# Side-chain changes in a minibinder for shikimate kinase

Target, a shikimate kinase from Bacillota: MPNRANLCLIGFMGSGKTTVGQLLAQKLGWKFSDSDREVELLTGLTIPVLFAYYGEPYFRFLETVVLRDLTARRAHVIATGGGAVLTPANRELLKGSGPVIWLRASPEEIYARTQTSHGRPLLETVARRERIAELLAAREEAYASLCDFALDVGALTPDEVVMRILSWLNGRKRAGKEGVTGCC

Starting binder, 68 residues: PKATPEEWFEGYQLAARYIVRRGISERDFRAFFLEALQFFPESQHAEVRRLYRRDLRELRRRRRRLAR

Predicted structure:
Amino acid sequence: MPNRANLCLIGFMGSGKTTVGQLLAQKLGWKFSDSDREVELLTGLTIPVLFAYYGEPYFRFLETVVLRDLTARRAHVIATGGGAVLTPANRELLKGSGPVIWLRASPEEIYARTQTSHGRPLLETVARRERIAELLAAREEAYASLCDFALDVGALTPDEVVMRILSWLNGRKRAGKEGVTGCC
Amino acid sequence: PKATPEEWFEGYQLAARYIVRRGISERDFRAFFLEALQFFPESQHAEVRRLYRRDLRELRRRRRRLAR
């Protein structure tokens, strides 16, 4: 059978890329891949350990290596790290692989979804919330300029997010047959 | 924190072996090598090139076996 494209998910940590990506892959009969997980498997180290011991440039180097491999596959739903879009080579790889979906979540939603991992919410609540907002704001233009479709996920269950993405994909196929392709 | 020169060489070799096992094109492997050079001081480029040439030979062997 002919190969299909891939489907790429971008968005900040806590936006549900893994859960949504796994469900999408299941519904499509595709495989699911997560670039952060692949870097961890490649190195035998967690992302926080890589940043703490090796630094961000080292991680970004390996991230691009993994994304070059993942985007060369077919029929994969690819979840990316929240900062992957900051690297120009990664943006080119993702754009060339298939539709790019931005799972958009507010800083408040991200804060809530990542809150329980620390254990000291009051002392870190304001600083962490503000830091999340700053990091998201710094990346928002990269997400917006790269994506083919953006979806606010805060009020939606993972199943609802998947349904909206599938609906958009189906409409895209019909639009492509009518000769209107590519966004501006 | 940042990786030492030895850790950068280890990272390059880890990445290169990963890529060679996947059997990507020579063009893509050359792109990886050229991008990787920017993370090394010029005094170390000869060693990175030596590693690249060794791995390129291995890539060519694996691609011949994968051509089915």

The site is a mostly helical surface of the target. It includes the aromatic residues Y54, Y58 and F61, the aliphatic L42, L62 and V65, and the charged R68 and D69. The binder faces it mainly with its first two helices.

All structures and outcomes here are computed predictions, and none has been measured in an assay. Every change is made in the binder, and each variant is compared with the baseline, the best design up to that point.

## E7Q and A15P

Q: What happens when E7Q and A15P are made together in the first helix?

A: The pair is strongly disfavored by the calculation. In the baseline, E7 rests against target Y54 and A15 against target F61 and V65, but the variant cannot be placed reliably. Proline lacks the backbone NH that a helix needs, making it the likelier culprit, though the changes are not separated.

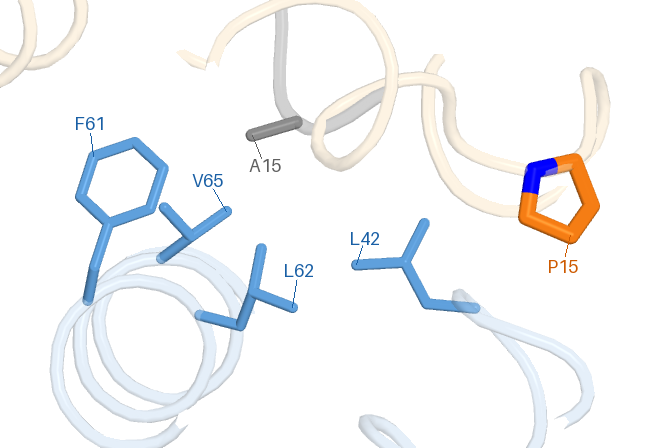
A15P, laid onto the earlier pose near target L42, F61, L62 and V65, with the old side chain gray, the new one orange and target residues blue. Throughout, dashed lines are the polar contacts of just the one model drawn; only those that persist from model to model count as bonds in the text.

## G11A and Q38K

Q: How does the binder fare with G11A and Q38K?

A: It scores about level with the baseline, which stays. In the first helix, G11 only grazes target Y58, F61 and L62, while alanine's methyl group settles against Y58 and F61. Position 38, in the second helix, makes no lasting contact with either side chain. The salt bridge from binder E35 to target R68 disappears, possibly offsetting the added packing.

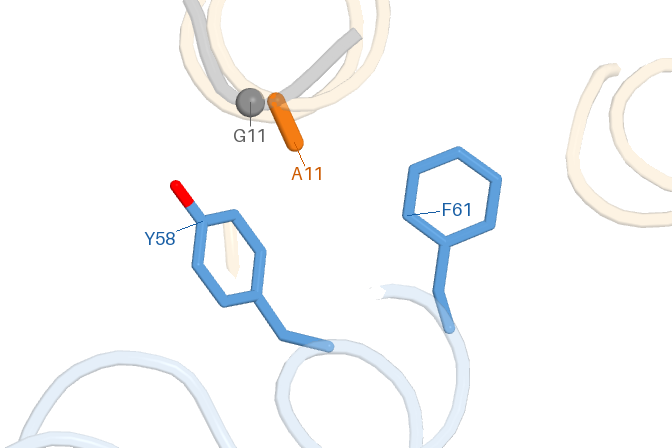
G11A beside target Y58 and F61.

## Y12H

Q: What does Y12H do in the first helix?

A: It is predicted to weaken binding greatly. Y12 only brushes target F61, yet with histidine no dependable arrangement of the complex emerges. So light a contact does not explain the result; tyrosine may help support the binder's own fold.

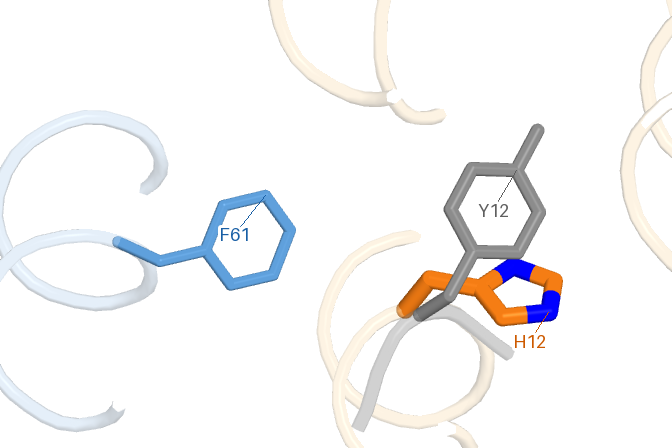
Y12H near target F61.

## E7K

Q: What follows from reversing a charge with E7K?

A: The variant scores below the baseline. Lysine lies against target Y54 as glutamate does, but binder A15 loses contact with target F61. The acid may better suit the start of a helix, where negative charge is generally stabilizing.

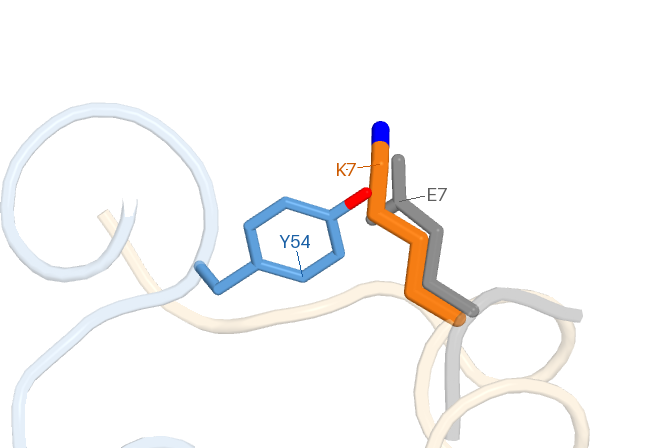
E7K next to target Y54.

## W8F and A15G

Q: What is the effect of two smaller residues, W8F and A15G?

A: Together they are predicted to destabilize the complex severely, and its geometry becomes uncertain. In the baseline, W8 spreads its broad ring over target P57, Y58 and F61, while A15 meets target F61 and V65. Phenylalanine may cover too little of that patch, but this variant alone cannot assign blame.

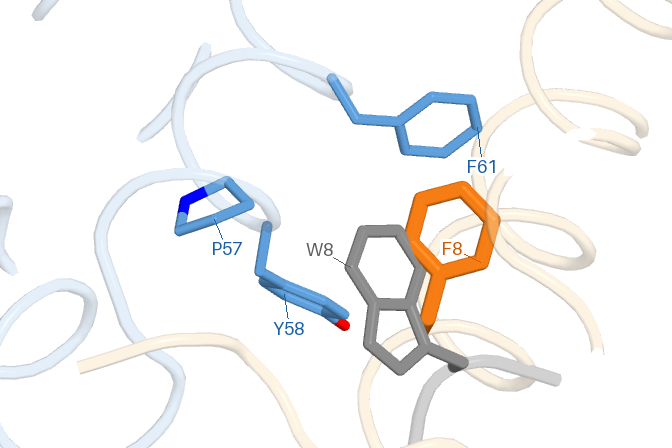
W8F, laid onto the earlier pose, with target P57, Y58 and F61.

## Y12F

Q: What comes of removing a hydroxyl group with Y12F?

A: The design falls far below the baseline in the calculation. The ring still only skims target F61. Binder Y18 gains a hydrogen bond to target E38 and loses its contact with target V65, which hardly accounts for so large a drop. Since histidine also fares poorly, position 12 seems to need both tyrosine's ring and its hydroxyl.

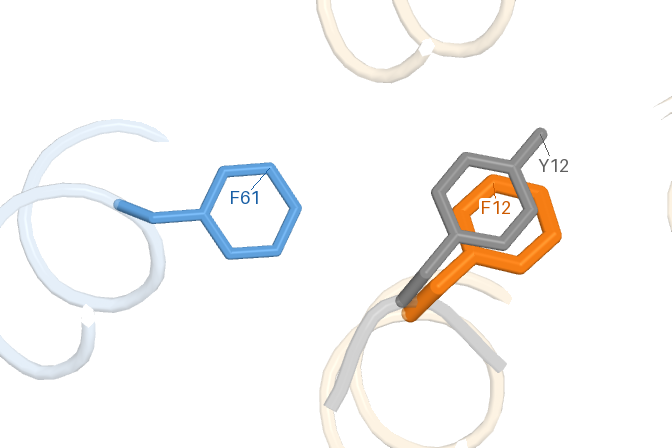
Y12F near target F61.

## D28K and E35P

Q: How does the second helix respond to D28K and E35P?

A: The calculation heavily disfavors the pair and finds no trustworthy placement. In the baseline, D28 sits at the edge of target R68 and E35 forms a salt bridge with it. The variant removes both acids, brings a positive charge near the arginine and puts proline in a helix. Any of these could contribute.

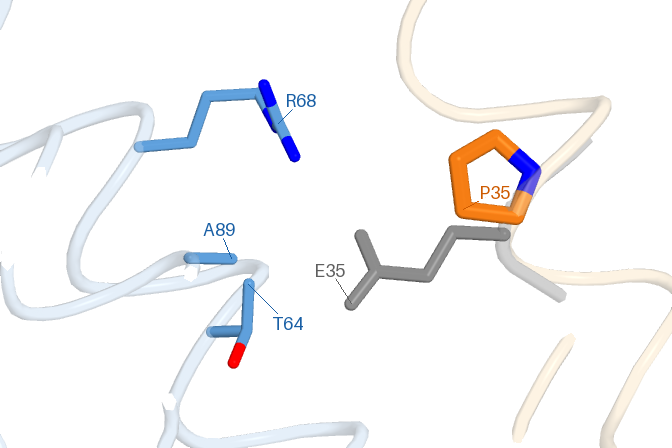
E35P with target T64, R68 and A89.

## R22Y

Q: What happens with R22Y, late in the first helix?

A: Predicted binding is much weaker. R22 forms a salt bridge with target D69, despite lying near the like charge of target R73. Tyrosine still touches D69 but cannot pair with its charge, suggesting that the attraction outweighs the nearby repulsion.

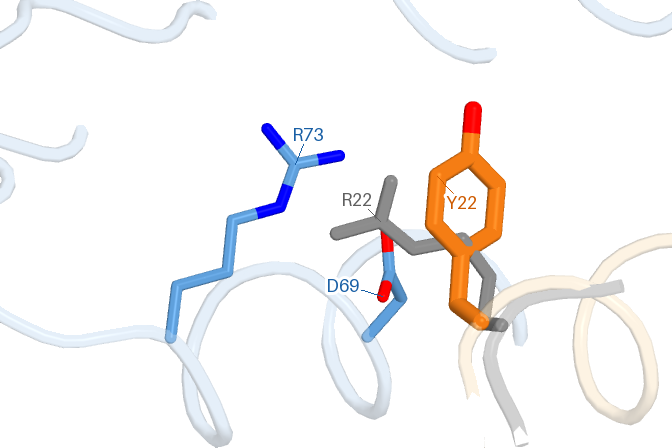
R22Y with target D69 and R73.

## E35V

Q: What does E35V do on its own?

A: It is predicted to destabilize the complex greatly, leaving the binder's position unresolved. Valine has no charge to offer target R68, and its branched side chain suits helices poorly. The missing salt bridge may be only part of the cause, since the G11A and Q38K variant loses it without a net penalty.

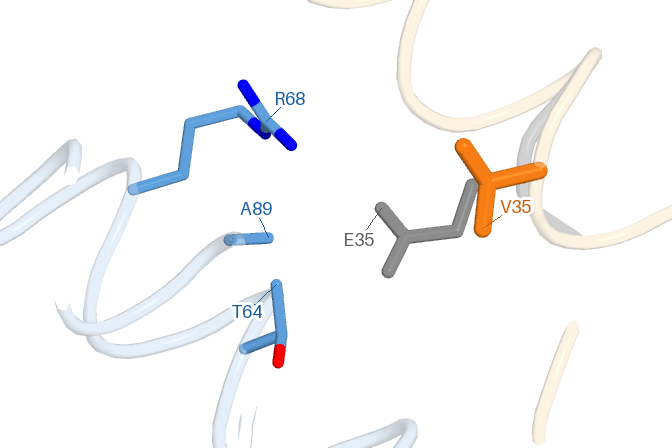
E35V, laid onto the earlier pose, with target T64, R68 and A89.

## E7A and E35K

Q: Where do E7A and E35K leave the design?

A: It scores far below the baseline. A7 keeps the contact with target Y54 and adds a backbone hydrogen bond to target Y58. K35 makes no stable contact, and binder D28 takes over the bridge to target R68. Binder A15 also loses target F61. Repulsion between K35 and R68 is plausible, but the loss of E7 may matter too.

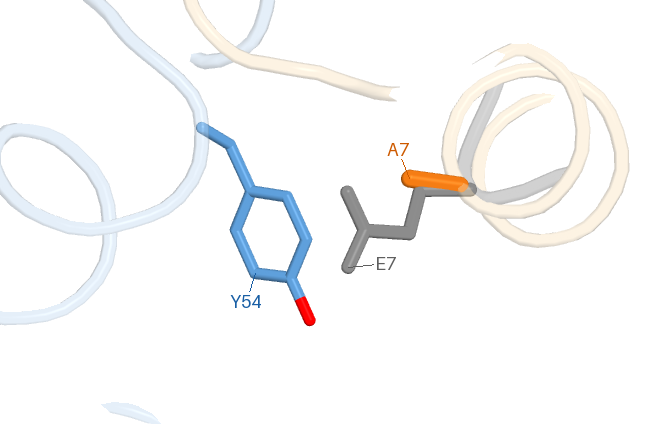
E7A next to target Y54.

## A15G and E35D

Q: What results from combining A15G with E35D?

A: The pair is predicted to strengthen binding, and it becomes the new baseline. Where A15 presses against target F61 and V65, glycine only lightly meets target L62 and V65. The shorter D35 keeps the salt bridge to target R68, which binder D28 also bridges in this design. Less bulk may let the helices seat better, though neither change can be credited alone. The result also points to W8F as the likelier problem in the earlier pairing with A15G.

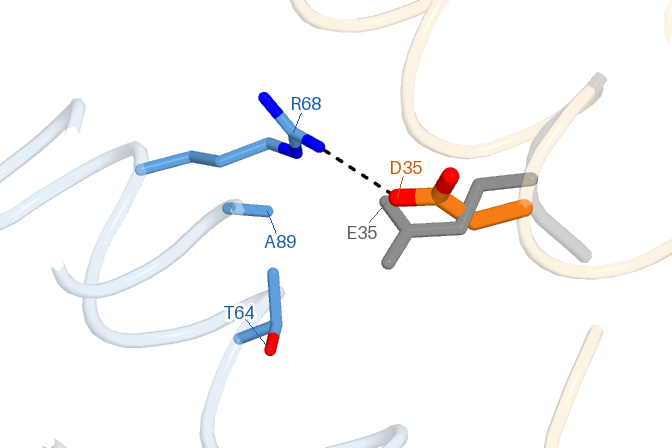
E35D with target T64, R68 and A89.

## D28G

Q: What changes when D28G removes a side chain from the second helix?

A: Predicted binding is essentially unchanged, and D28G is not carried forward. Both D28 and D35 lose their bridges to target R68, and binder I19 loses target V65, while binder I24 comes to rest against R68. The new contact may compensate, and the bridges appear dispensable in this setting.

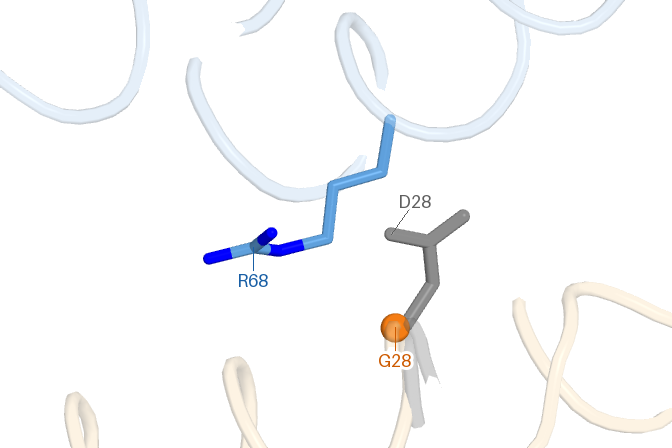
D28G near target R68.

## G11Y and A31K

Q: How do two larger residues, G11Y and A31K, fare?

A: They are sharply disfavored by the calculation, with no convincing bound arrangement. G11 lies close to target Y58, F61 and L62, where alanine fits but tyrosine may be too bulky. A31, in the second helix, just reaches target R68, which could repel a lysine. The two effects cannot be told apart.

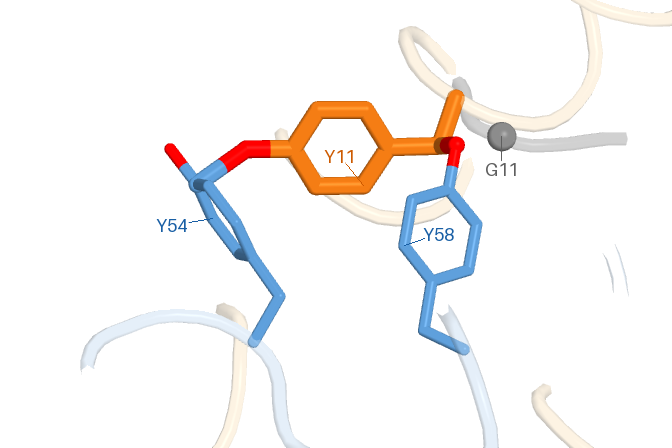
G11Y with target Y54 and Y58.

## I19L

Q: What does swapping isomers with I19L do?

A: It is predicted to stabilize the complex and joins A15G and E35D in the baseline. Both side chains lie against target V65, so the contacts do not explain the gain. Leucine generally suits helices better than isoleucine and may fit this hydrophobic spot more comfortably.

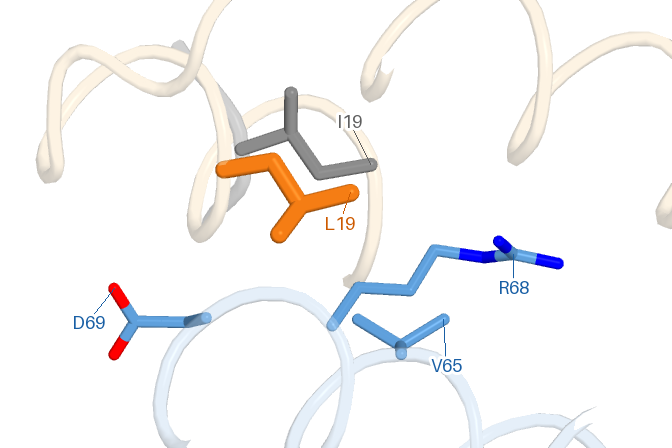
I19L with target V65, R68 and D69.

## I24Y

Q: What is the outcome of I24Y, in the loop between the first two helices?

A: The variant is predicted to weaken binding. I24 makes only glancing contact with target D69, whereas tyrosine leans on target R68, and binder Y18 gains a hydrogen bond to target E38. These additions do not explain the decline; the ring may crowd the loop.

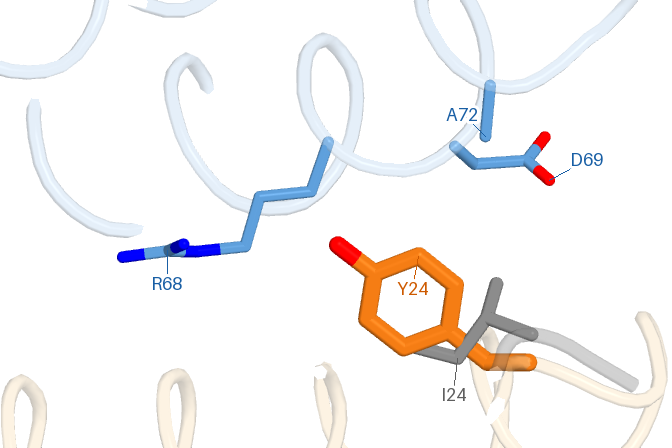
I24Y with target R68, D69 and A72.

## G15L and F39Y

Q: What happens with G15L and F39Y together?

A: The design scores far below the baseline. Glycine scarcely reaches target V65, while leucine contacts target F61, L62 and V65. In the second helix, Y39 stays against target F61 as F39 does. Binder E7 gains a backbone hydrogen bond to target Y58, but binder Y18 loses target V66. Leucine may wedge the surfaces apart, or the new hydroxyl may suit its hydrophobic surroundings poorly.

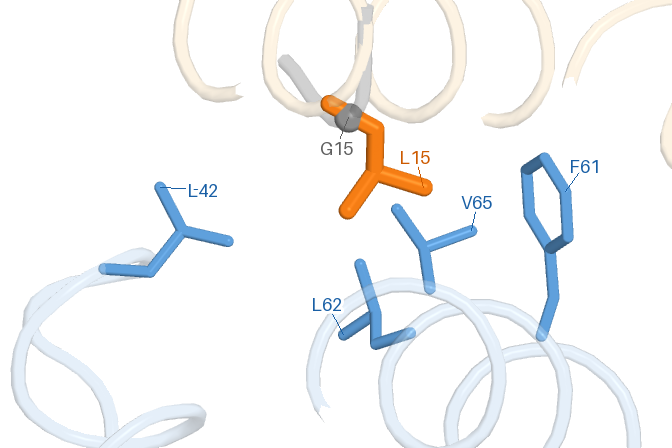
G15L among target L42, F61, L62 and V65.

## Y18H

Q: How does Y18H affect the first helix's contacts?

A: The calculation is roughly indifferent, so the baseline keeps tyrosine. Histidine preserves the hydrogen bond to target D69 and the contact with target L42, but gives up target V65 and V66. Binder L19 gains contact with D69. Keeping the hydrogen bond may matter more here than ring size.

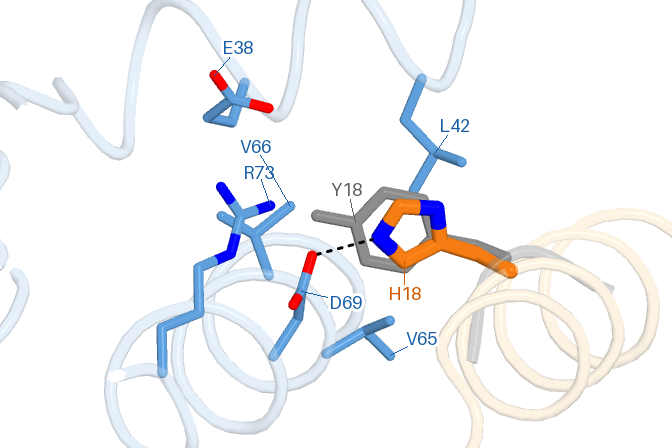
Y18H with target E38, L42, V65, V66, D69 and R73.

## The final design: A15G, I19L and E35D

The best design overall carries these three changes. It scores far above the starting binder, and its interface is predicted with confidence.

Final sequence: PKATPEEWFEGYQLGARYLVRRGISERDFRAFFLDALQFFPESQHAEVRRLYRRDLRELRRRRRRLAR

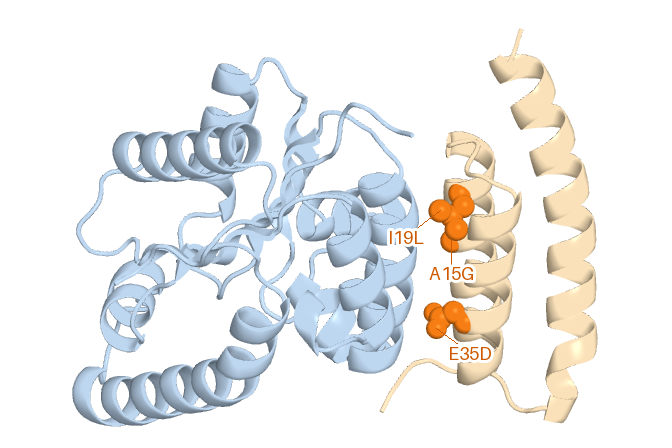
The whole final complex, with the target pale blue, the binder pale orange and side chains that differ from the start as orange spheres.

## What this target wants from a binder

The predictions favor hydrophobic cover over target F61 and V65, supplied by binder W8, L19, F32, A36 and F39. The broad tryptophan also spans target P57 and Y58, and leucine is preferred to isoleucine at binder position 19. Binder L14 covers target L42 and T43, while binder A3 makes a backbone hydrogen bond with target Y54.

Around this core, the favored designs meet target D69 with arginine at binder position 22 and a hydrogen-bonding ring, tyrosine or histidine, at 18. They keep an acid at 35, facing target R68, along with glutamate at 7 and tyrosine at 12, despite the latter's slight contact.

The predictions disfavor tyrosine at binder positions 22 and 24, valine at 35 and lysine at 7. Judging from paired changes only, they also argue against bulk at 11 and 15, proline within the helices and positive charge near target R68. Extra contact alone does not reliably improve predicted binding.